The target, an anti-sigma factor antagonist: MTHELTVRSRTGPAGPVIALAGELDHHTAPQVRALLPGLALRPGQQLVVDLARLTLCDSSGITVLIAARNLALAADATVVLTAVPDRVSRIIRTVGLEQVFHTHPTAQAAEAAWTPPSDSAPLLPPGR

The starting binder, a nanobody: EVQLVESGGGLVQAGGSLRLSCVASGITLSLNIIAWYRQPPGNERDWVATIFGSDIFYADSVKGRFTVSRDNAKNTLYLQMNSLEPEDTATYYCWDLNHNIWGQGTLVTVSS

Predicted structure:
Amino acid sequence: MTHELTVRSRTGPAGPVIALAGELDHHTAPQVRALLPGLALRPGQQLVVDLARLTLCDSSGITVLIAARNLALAADATVVLTAVPDRVSRIIRTVGLEQVFHTHPTAQAAEAAWTPPSDSAPLLPPGR
Amino acid sequence: EVQLVESGGGLVQAGGSLRLSCVASGITLSLNIIAWYRQPPGNERDWVATIFGSDIFYADSVKGRFTVSRDNAKNTLYLQMNSLEPEDTATYYCWDLNHNIWGQGTLVTVSS
Repeated sequence: MTHELTVRSRTGPAGPVIALAGELDHHTAPQVRALLPGLALRPGQQLVVDLARLTLCDSSGITVLIAARNLALAADATVVLTAVPDRVSRIIRTVGLEQVFHTHPTAQAAEAAWTPPSDSAPLLPPGR
Repeated sequence: EVQLVESGGGLVQAGGSLRLSCVASGITLSLNIIAWYRQPPGNERDWVATIFGSDIFYADSVKGRFTVSRDNAKNTLYLQMNSLEPEDTATYYCWDLNHNIWGQGTLVTVSS
């Protein structure tokens, strides 16, 4: 069986967006792990991992999501998952990680919810 | 194959401590997502903690009392349980997500 994963990246209003399409498993996870260090992620930004077109995710795939989270934390940024397929949600819940990942229905929803850091405006209202 | 073998269970008084071990063969623990679960008598299995690499996540009911660690040279996962309460009484299992393999379990009984 041929395992395929397409990774597309773009710069969104809140930070980088990585869209994963296809199968995220032991055979394909290394390519995603290899691109993570090259992302230009700055404090206060969010890394969006868009899963709308993900058709398979096993434990190797979950390790990639954890790696993306760790990258974001190291950059004083956040990670969000968008359009998480039901089967991926079930895996996340099974290993007790549902409180670890913030999710949105779409990348647009994640971007709409994001509050920019305030070089132009501080993250408003938590009363810094 | 893949095998997980738990040990270290026993009877302990409330407030006491116990360390469980999970020895793995056929997999490298540091490369997989491994979890501790427990099954209290007459109940379903409950998630306790998950480890992957250096990342460790805990259920709220055990946070601050239980600590997971790993000895990569021995391919062994540990669960250090402190400040044990009678509600911690359960059979404890380790589980490898990737292979969907459970150990046989080790019984922990906490008496008041």

The site is largely helical, with a hydrophobic patch formed by target Ile62, Ile66, Ile91 and Val95 and the loop residues Leu97 and Val100. Target Ser59, Thr63, Arg69, Asn70 and Thr94 supply polar groups. The nanobody meets this surface with all three binding loops (CDR1 to CDR3), while its framework residues Tyr37 and Trp47 hydrogen-bond to the target backbone.

Numbering runs sequentially along each chain rather than by an antibody scheme. Every structure and binding outcome here comes from computation, not measurement. Each round mutates the working design, meaning the best one so far.

Round 1 changes Phe57 to Tyr in CDR2, where the ring rests against target Leu97 and Val100. What this produces is much weaker predicted binding. The variant has no reliable pose, but one possibility is that the added hydroxyl fits poorly beside these hydrophobic residues.

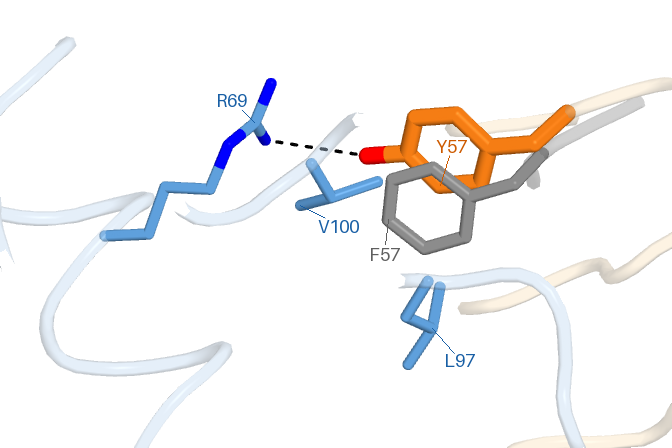
Phe57 to Tyr, with the old side chain in gray, the new one in orange, and target Arg69, Leu97 and Val100 in blue. Throughout, dashed lines are the polar contacts of just the one model drawn; the description keeps to bonds found in a majority of the models.

Round 2 changes Tyr58 to Gln in CDR2, where the tyrosine only grazes target Gln99. All told, the variant is predicted to bind more strongly, and it becomes the working design. The glutamine makes no lasting contact, so the benefit may be indirect: binder Phe57 gains packing against target Arg69, although binder Asn98 loses its packing against target Ser59.

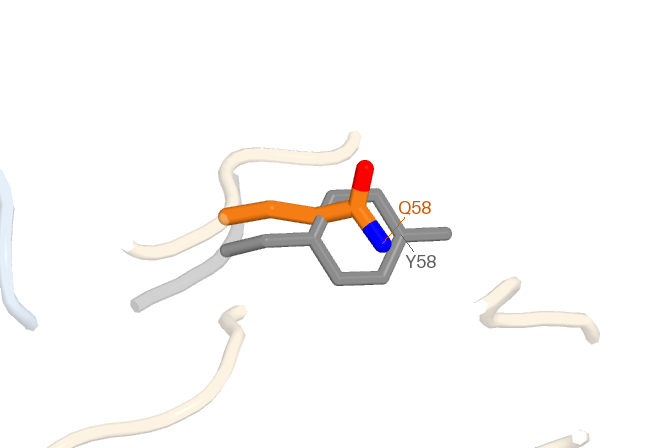
Tyr58 to Gln, with no target residue close enough to draw.

Round 3 changes Asp55 to Glu in CDR2. The aspartate touches target Ile66 and hydrogen-bonds to target Asn70. As far as predicted binding goes, the mutation is highly detrimental, and no dependable pose emerges. Since the charge is unchanged, the extra length is the likely problem.

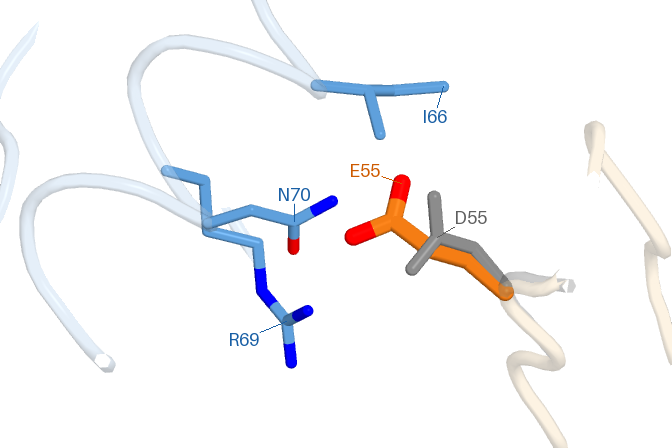
Asp55 to Glu, overlaid on the earlier design's pose beside target Ile66, Arg69 and Asn70.

Round 4 changes binder Leu97 to Gly, removing a CDR3 side chain that lies against target Ser59, Ile91 and Val95. The computed effect on binding is strongly unfavorable. The variant cannot be placed with confidence, plausibly because glycine gives up hydrophobic packing and loosens the loop.

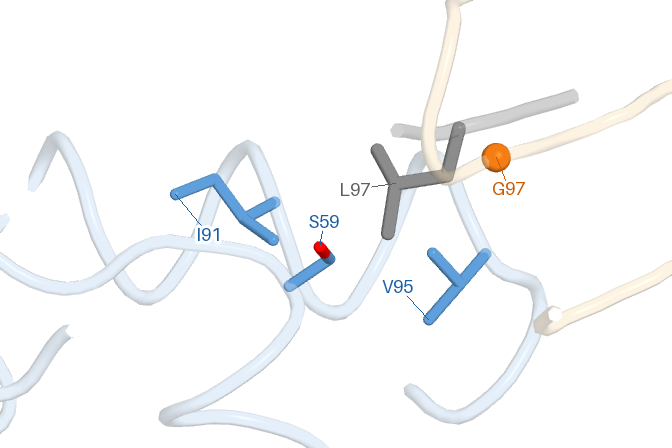
Binder Leu97 to Gly, with target Ser59, Ile91 and Val95.

Round 5 changes Phe52 to Tyr in CDR2, where the ring contacts target Thr63. This binder is a stronger predicted hit than the working design and replaces it. The tyrosine packs against target Thr63 and Ile66 and hydrogen-bonds to target Arg33, while binder Asn98 regains its packing against target Ser59. A ring with a polar tip seems to suit this mixed surface.

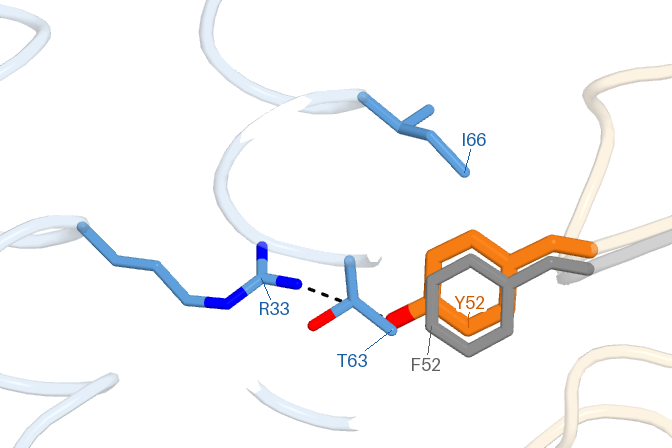
Phe52 to Tyr, with target Arg33, Thr63 and Ile66.

Round 6 combines Gly53 to Asp with Asp55 to Asn in CDR2. The glycine has no stable contact, while Asp55 meets target Ile66 and Asn70. What the pair produces is tighter predicted binding, and both are kept. Asp53 makes no stable contact either, and Asn55 preserves the packing and hydrogen bond without a charge. Binder Thr50 gains packing against target Val95, and binder Phe57 loses a contact with target Ile66. Neither mutation can be credited separately.

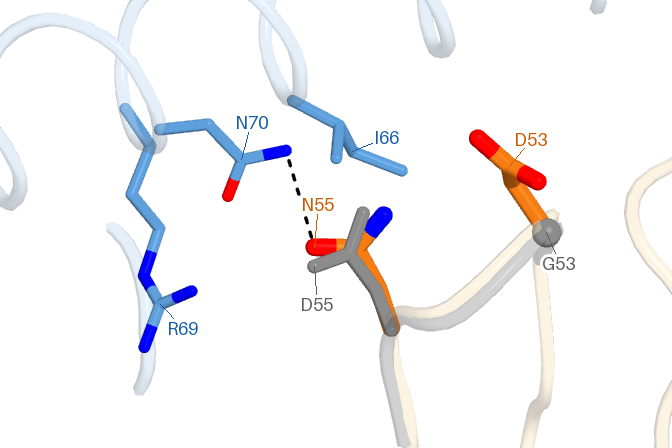
Gly53 to Asp and Asp55 to Asn, with target Ile66, Arg69 and Asn70.

Round 7 changes His99 to Ser, at a CDR3 position with no persistent target contact. All told, the variant binds more strongly in the prediction and is carried forward. The serine does not engage the target either, and binder Asn98 again loses its packing against target Ser59. The contacts do not explain the gain.

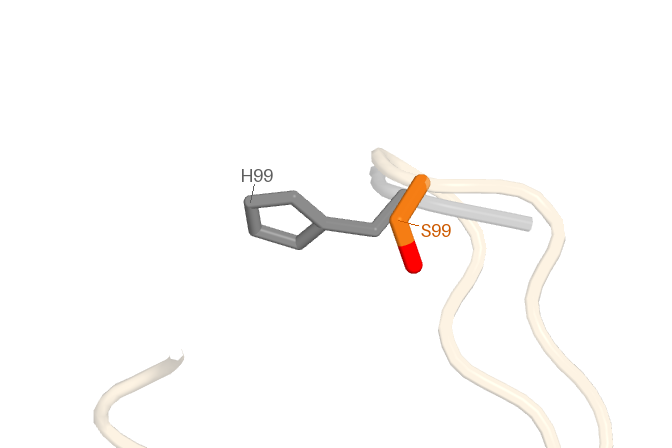
His99 to Ser, with no target residue near enough to show.

Round 8 tries binder Leu97 to Gly in the updated working design, where the leucine still touches target Ser59, Ile91 and Val95. For modelled binding, the mutation is again highly detrimental. The glycine backbone hydrogen-bonds to target Ser59, but this apparently cannot repay the loss of hydrophobic packing.

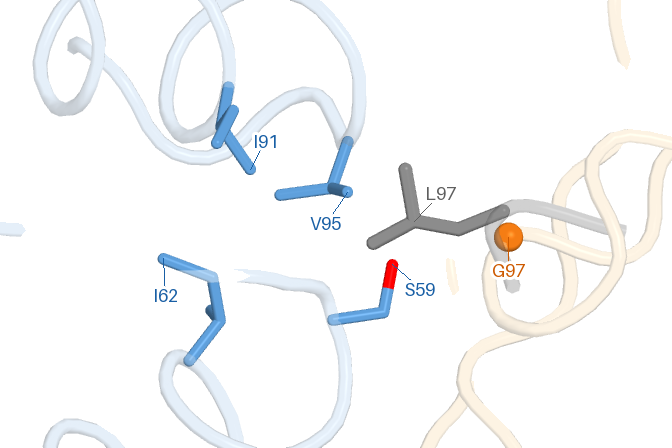
Binder Leu97 to Gly, with target Ser59, Ile62, Ile91 and Val95.

Round 9 returns Tyr52 to Phe. At this stage the tyrosine lies against target Thr63 and Ile66 and no longer shows its bond to target Arg33. The predicted effect is strongly unfavorable. Phenylalanine keeps both contacts, and binder Ile33 adds one with target Ser59. The hydroxyl evidently matters, in agreement with round 5, but these contacts do not reveal why.

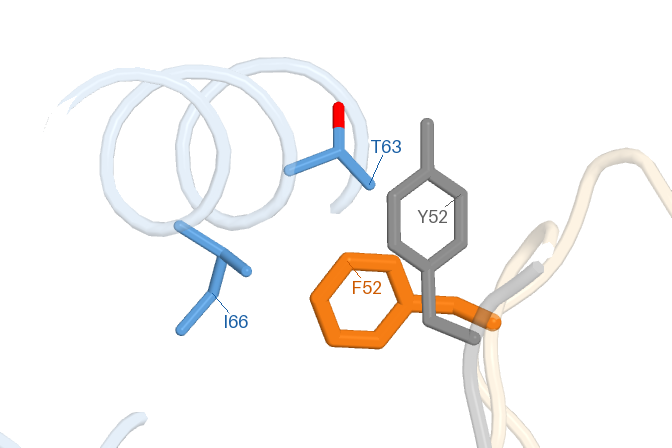
Tyr52 to Phe, with target Thr63 and Ile66.

Round 10 changes Asn98 to Gly in CDR3, where the asparagine hydrogen-bonds to target Ser59. This binder is predicted to be comparable to the working design, which stays unchanged. Glycine only brushes Ser59, suggesting that the bond contributes little, as is common when water can serve as an alternative partner.

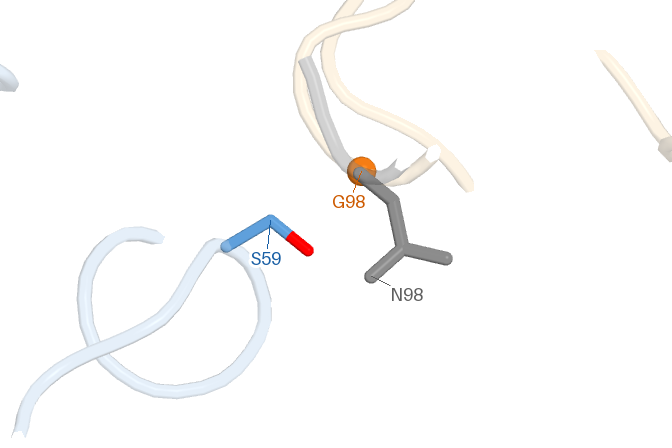
Asn98 to Gly, with target Ser59.

Round 11 pairs Tyr52 to Trp with Asn98 to Pro. The tyrosine contacts target Thr63 and Ile66, and the asparagine bonds to target Ser59. What results is much weaker predicted binding. Tryptophan reaches target Ser59, Ile62, Ile66, Val95 and Leu97 and hydrogen-bonds to Thr63, while proline makes no lasting contact. Binder Ile33 loses its hold on target Ile62, Thr63 and Val95. The larger ring may crowd out Ile33, or proline may distort CDR3; this round cannot separate the two.

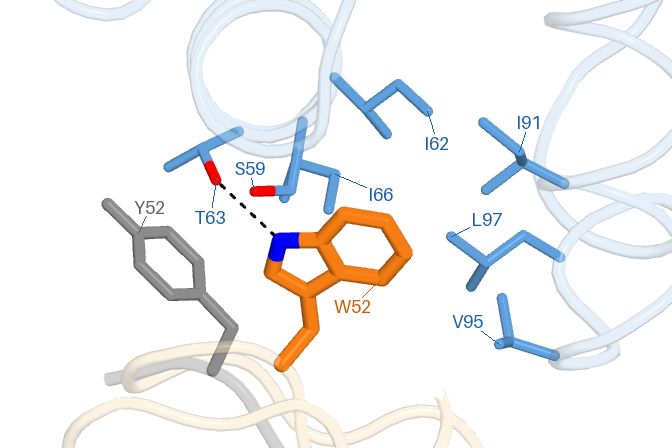
Tyr52 to Trp, with target residues including Ile62, Thr63, Ile66 and Val95.

Round 12 changes binder Ile33 to Val in CDR1 and binder Leu97 to His. The isoleucine touches target Ile62, Thr63 and Val95, and the leucine touches target Ser59, Ile91 and Val95. All told, the variant is expected to bind far more weakly, and it has no trustworthy pose. Shortening one hydrophobic side chain and making the other polar probably erodes the packing around Val95, though either could dominate.

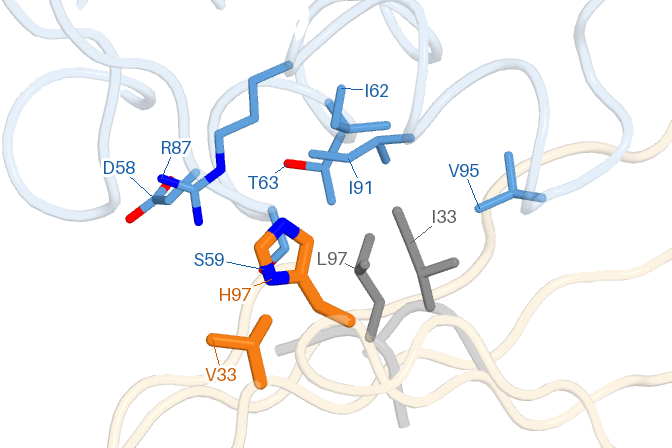
Binder Ile33 to Val and Leu97 to His, with target residues including Ser59, Ile62, Ile91 and Val95.

Round 13 combines Tyr52 to Asn with binder Leu97 to Gln, replacing the ring on target Thr63 and Ile66 and the leucine on target Ser59, Ile91 and Val95. As far as computed binding goes, the pair is severely detrimental. Asn52 hydrogen-bonds to target Thr63, and Gln97 bonds to the side chain and backbone of target Ser59 while still touching Ile91 and Val95. The pose moves, however, and binder Ile33 loses target Thr63. Added hydrogen bonds seem a poor exchange for nonpolar bulk here.

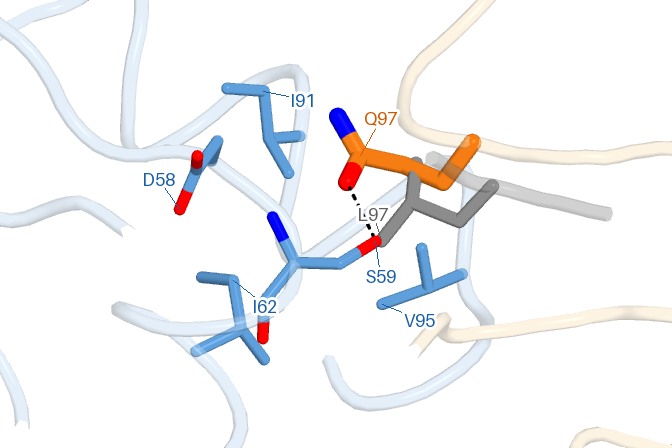
Binder Leu97 to Gln, with target Asp58, Ser59, Ile62, Ile91 and Val95.

Round 14 changes Ser54 to Thr, at a CDR2 position without a stable target contact. The predicted effect is essentially null, and serine stays. Threonine also finds no steady partner, so its extra methyl group probably has little to act on.

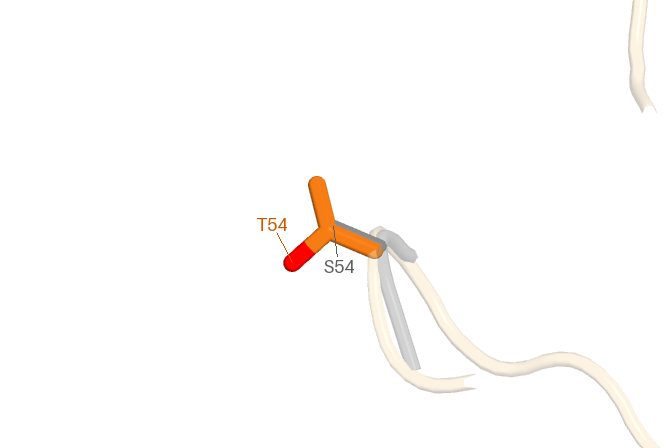
Ser54 to Thr, with no target residue within drawing range.

Round 15 changes Phe57 to Ser, replacing the ring that meets target Leu97 and Val100. This binder is a far weaker predicted hit than the working design. No reliable pose is found, and a small polar side chain presumably cannot cover that hydrophobic pair.

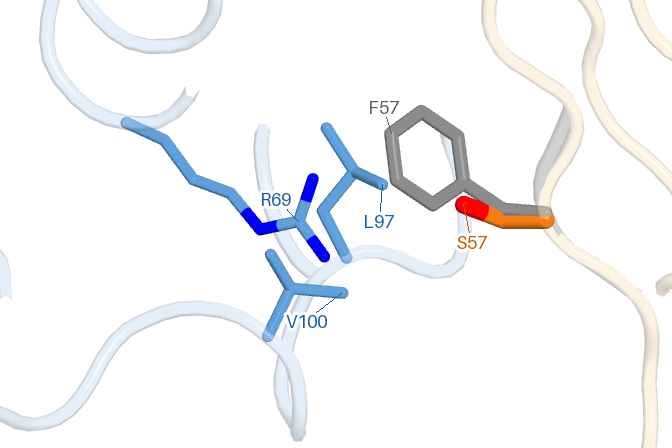
Phe57 to Ser, overlaid on the earlier design's pose beside target Arg69, Leu97 and Val100.

Round 16 changes Thr50 to Glu in CDR2. The threonine sits against target Val95 and hydrogen-bonds to its backbone. What the mutation produces is much weaker modelled binding, with no convincing placement on the target. Glutamate is probably too long and too costly to bury, and when charged it cannot donate a hydrogen bond as a hydroxyl can.

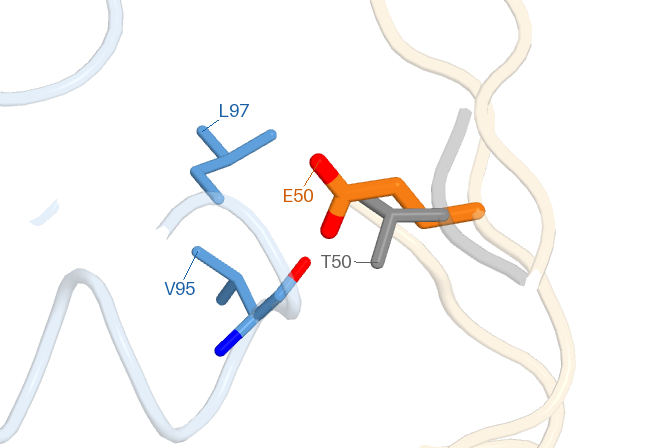
Thr50 to Glu, overlaid on the earlier design's pose beside target Val95 and Leu97.

Round 17 changes binder Leu97 to Ile, at the contact with target Ser59, Ile91 and Val95. All told, the variant is predicted to bind far more weakly. Isoleucine retains only the Val95 contact. It matches leucine in size but branches closer to the backbone, which suggests that shape matters here as well as hydrophobicity.

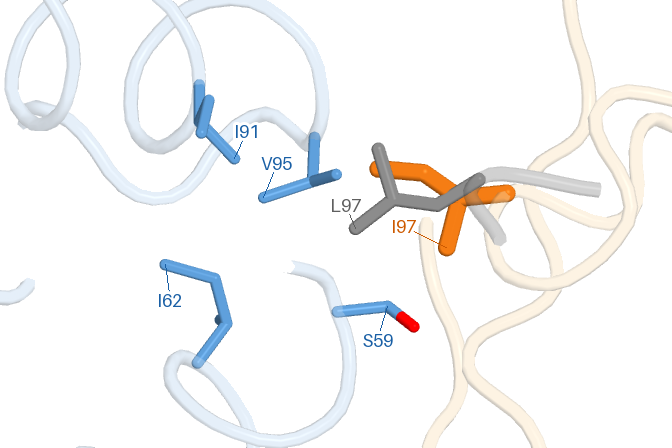
Binder Leu97 to Ile, with target Ser59, Ile62, Ile91 and Val95.

Round 18 changes Phe57 to Val, opposite target Leu97 and Val100. For predicted binding, the mutation is highly detrimental, and the pose is uncertain. Valine is hydrophobic but may lack the reach. Together with tyrosine and serine, it points to a need for a large, wholly nonpolar side chain.

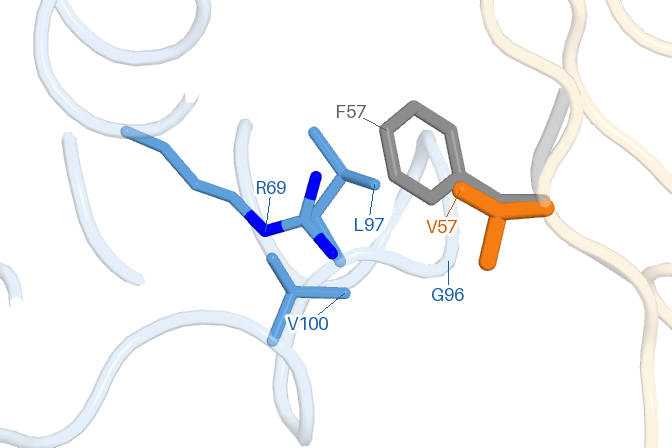
Phe57 to Val, overlaid on the earlier design's pose beside target Arg69, Gly96, Leu97 and Val100.

Round 19 changes Tyr52 to Leu, where the ring lies on target Thr63 and Ile66. The computed effect is strongly unfavorable. Leucine keeps both contacts, but binder Ile33 trades target Thr63 for Ser59, binder Asn55 loses target Ile66, and binder Asn98 gains packing and a backbone hydrogen bond with target Ser59. As with phenylalanine, touching the same residues is apparently not enough to replace tyrosine.

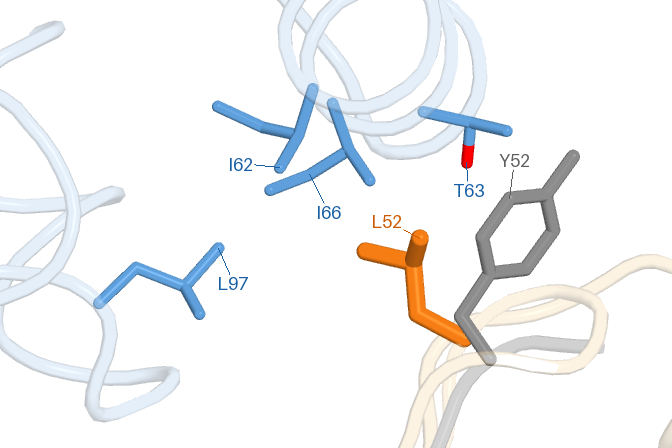
Tyr52 to Leu, with target Ile62, Thr63, Ile66 and Leu97.

The best design overall is the one reached in round 7: EVQLVESGGGLVQAGGSLRLSCVASGITLSLNIIAWYRQPPGNERDWVATIYDSNIFQADSVKGRFTVSRDNAKNTLYLQMNSLEPEDTATYYCWDLNSNIWGQGTLVTVSS

It carries Phe52 to Tyr, Gly53 to Asp, Asp55 to Asn, Tyr58 to Gln and His99 to Ser. It is predicted to bind far better than the starting nanobody, and its interface is modelled with confidence.

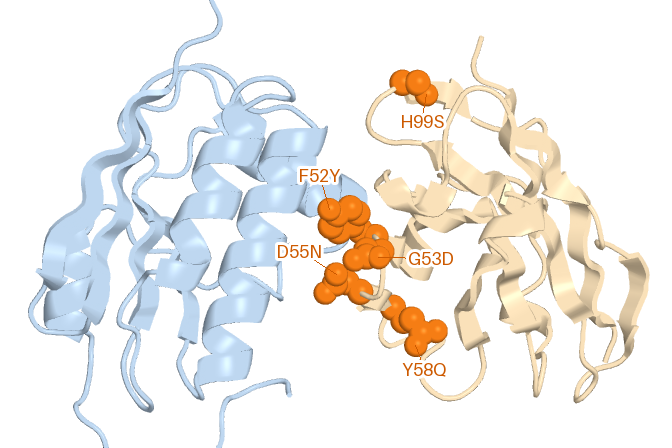
The whole final complex, with the target in pale blue, the binder in pale orange and the side chains that differ from the start as orange spheres.

Against this target, the predictions favor closely fitted hydrophobic packing supported by compact polar residues. On the binder, that means leucine at 97 against target Ile91 and Val95, phenylalanine at 57 against target Leu97 and Val100, and tyrosine at 52 across target Thr63 and Ile66. Short hydrogen-bonding side chains are preferred at binder positions 50 and 55, facing the target's Val95 backbone and Asn70. Binder Ile33, Tyr37, Trp47 and Trp95 complete the core, though none is tested alone. Binder positions 54 and 98 tolerate the single mutations tried, and the gains at 58 and 99 come without steady target contact.

The predictions argue against long acidic side chains at binder positions 50 and 55, and against smaller or even closely related substitutes for binder Tyr52, Phe57 and Leu97. They also discourage adding hydrogen bonds or bulk at the expense of packing that already fits.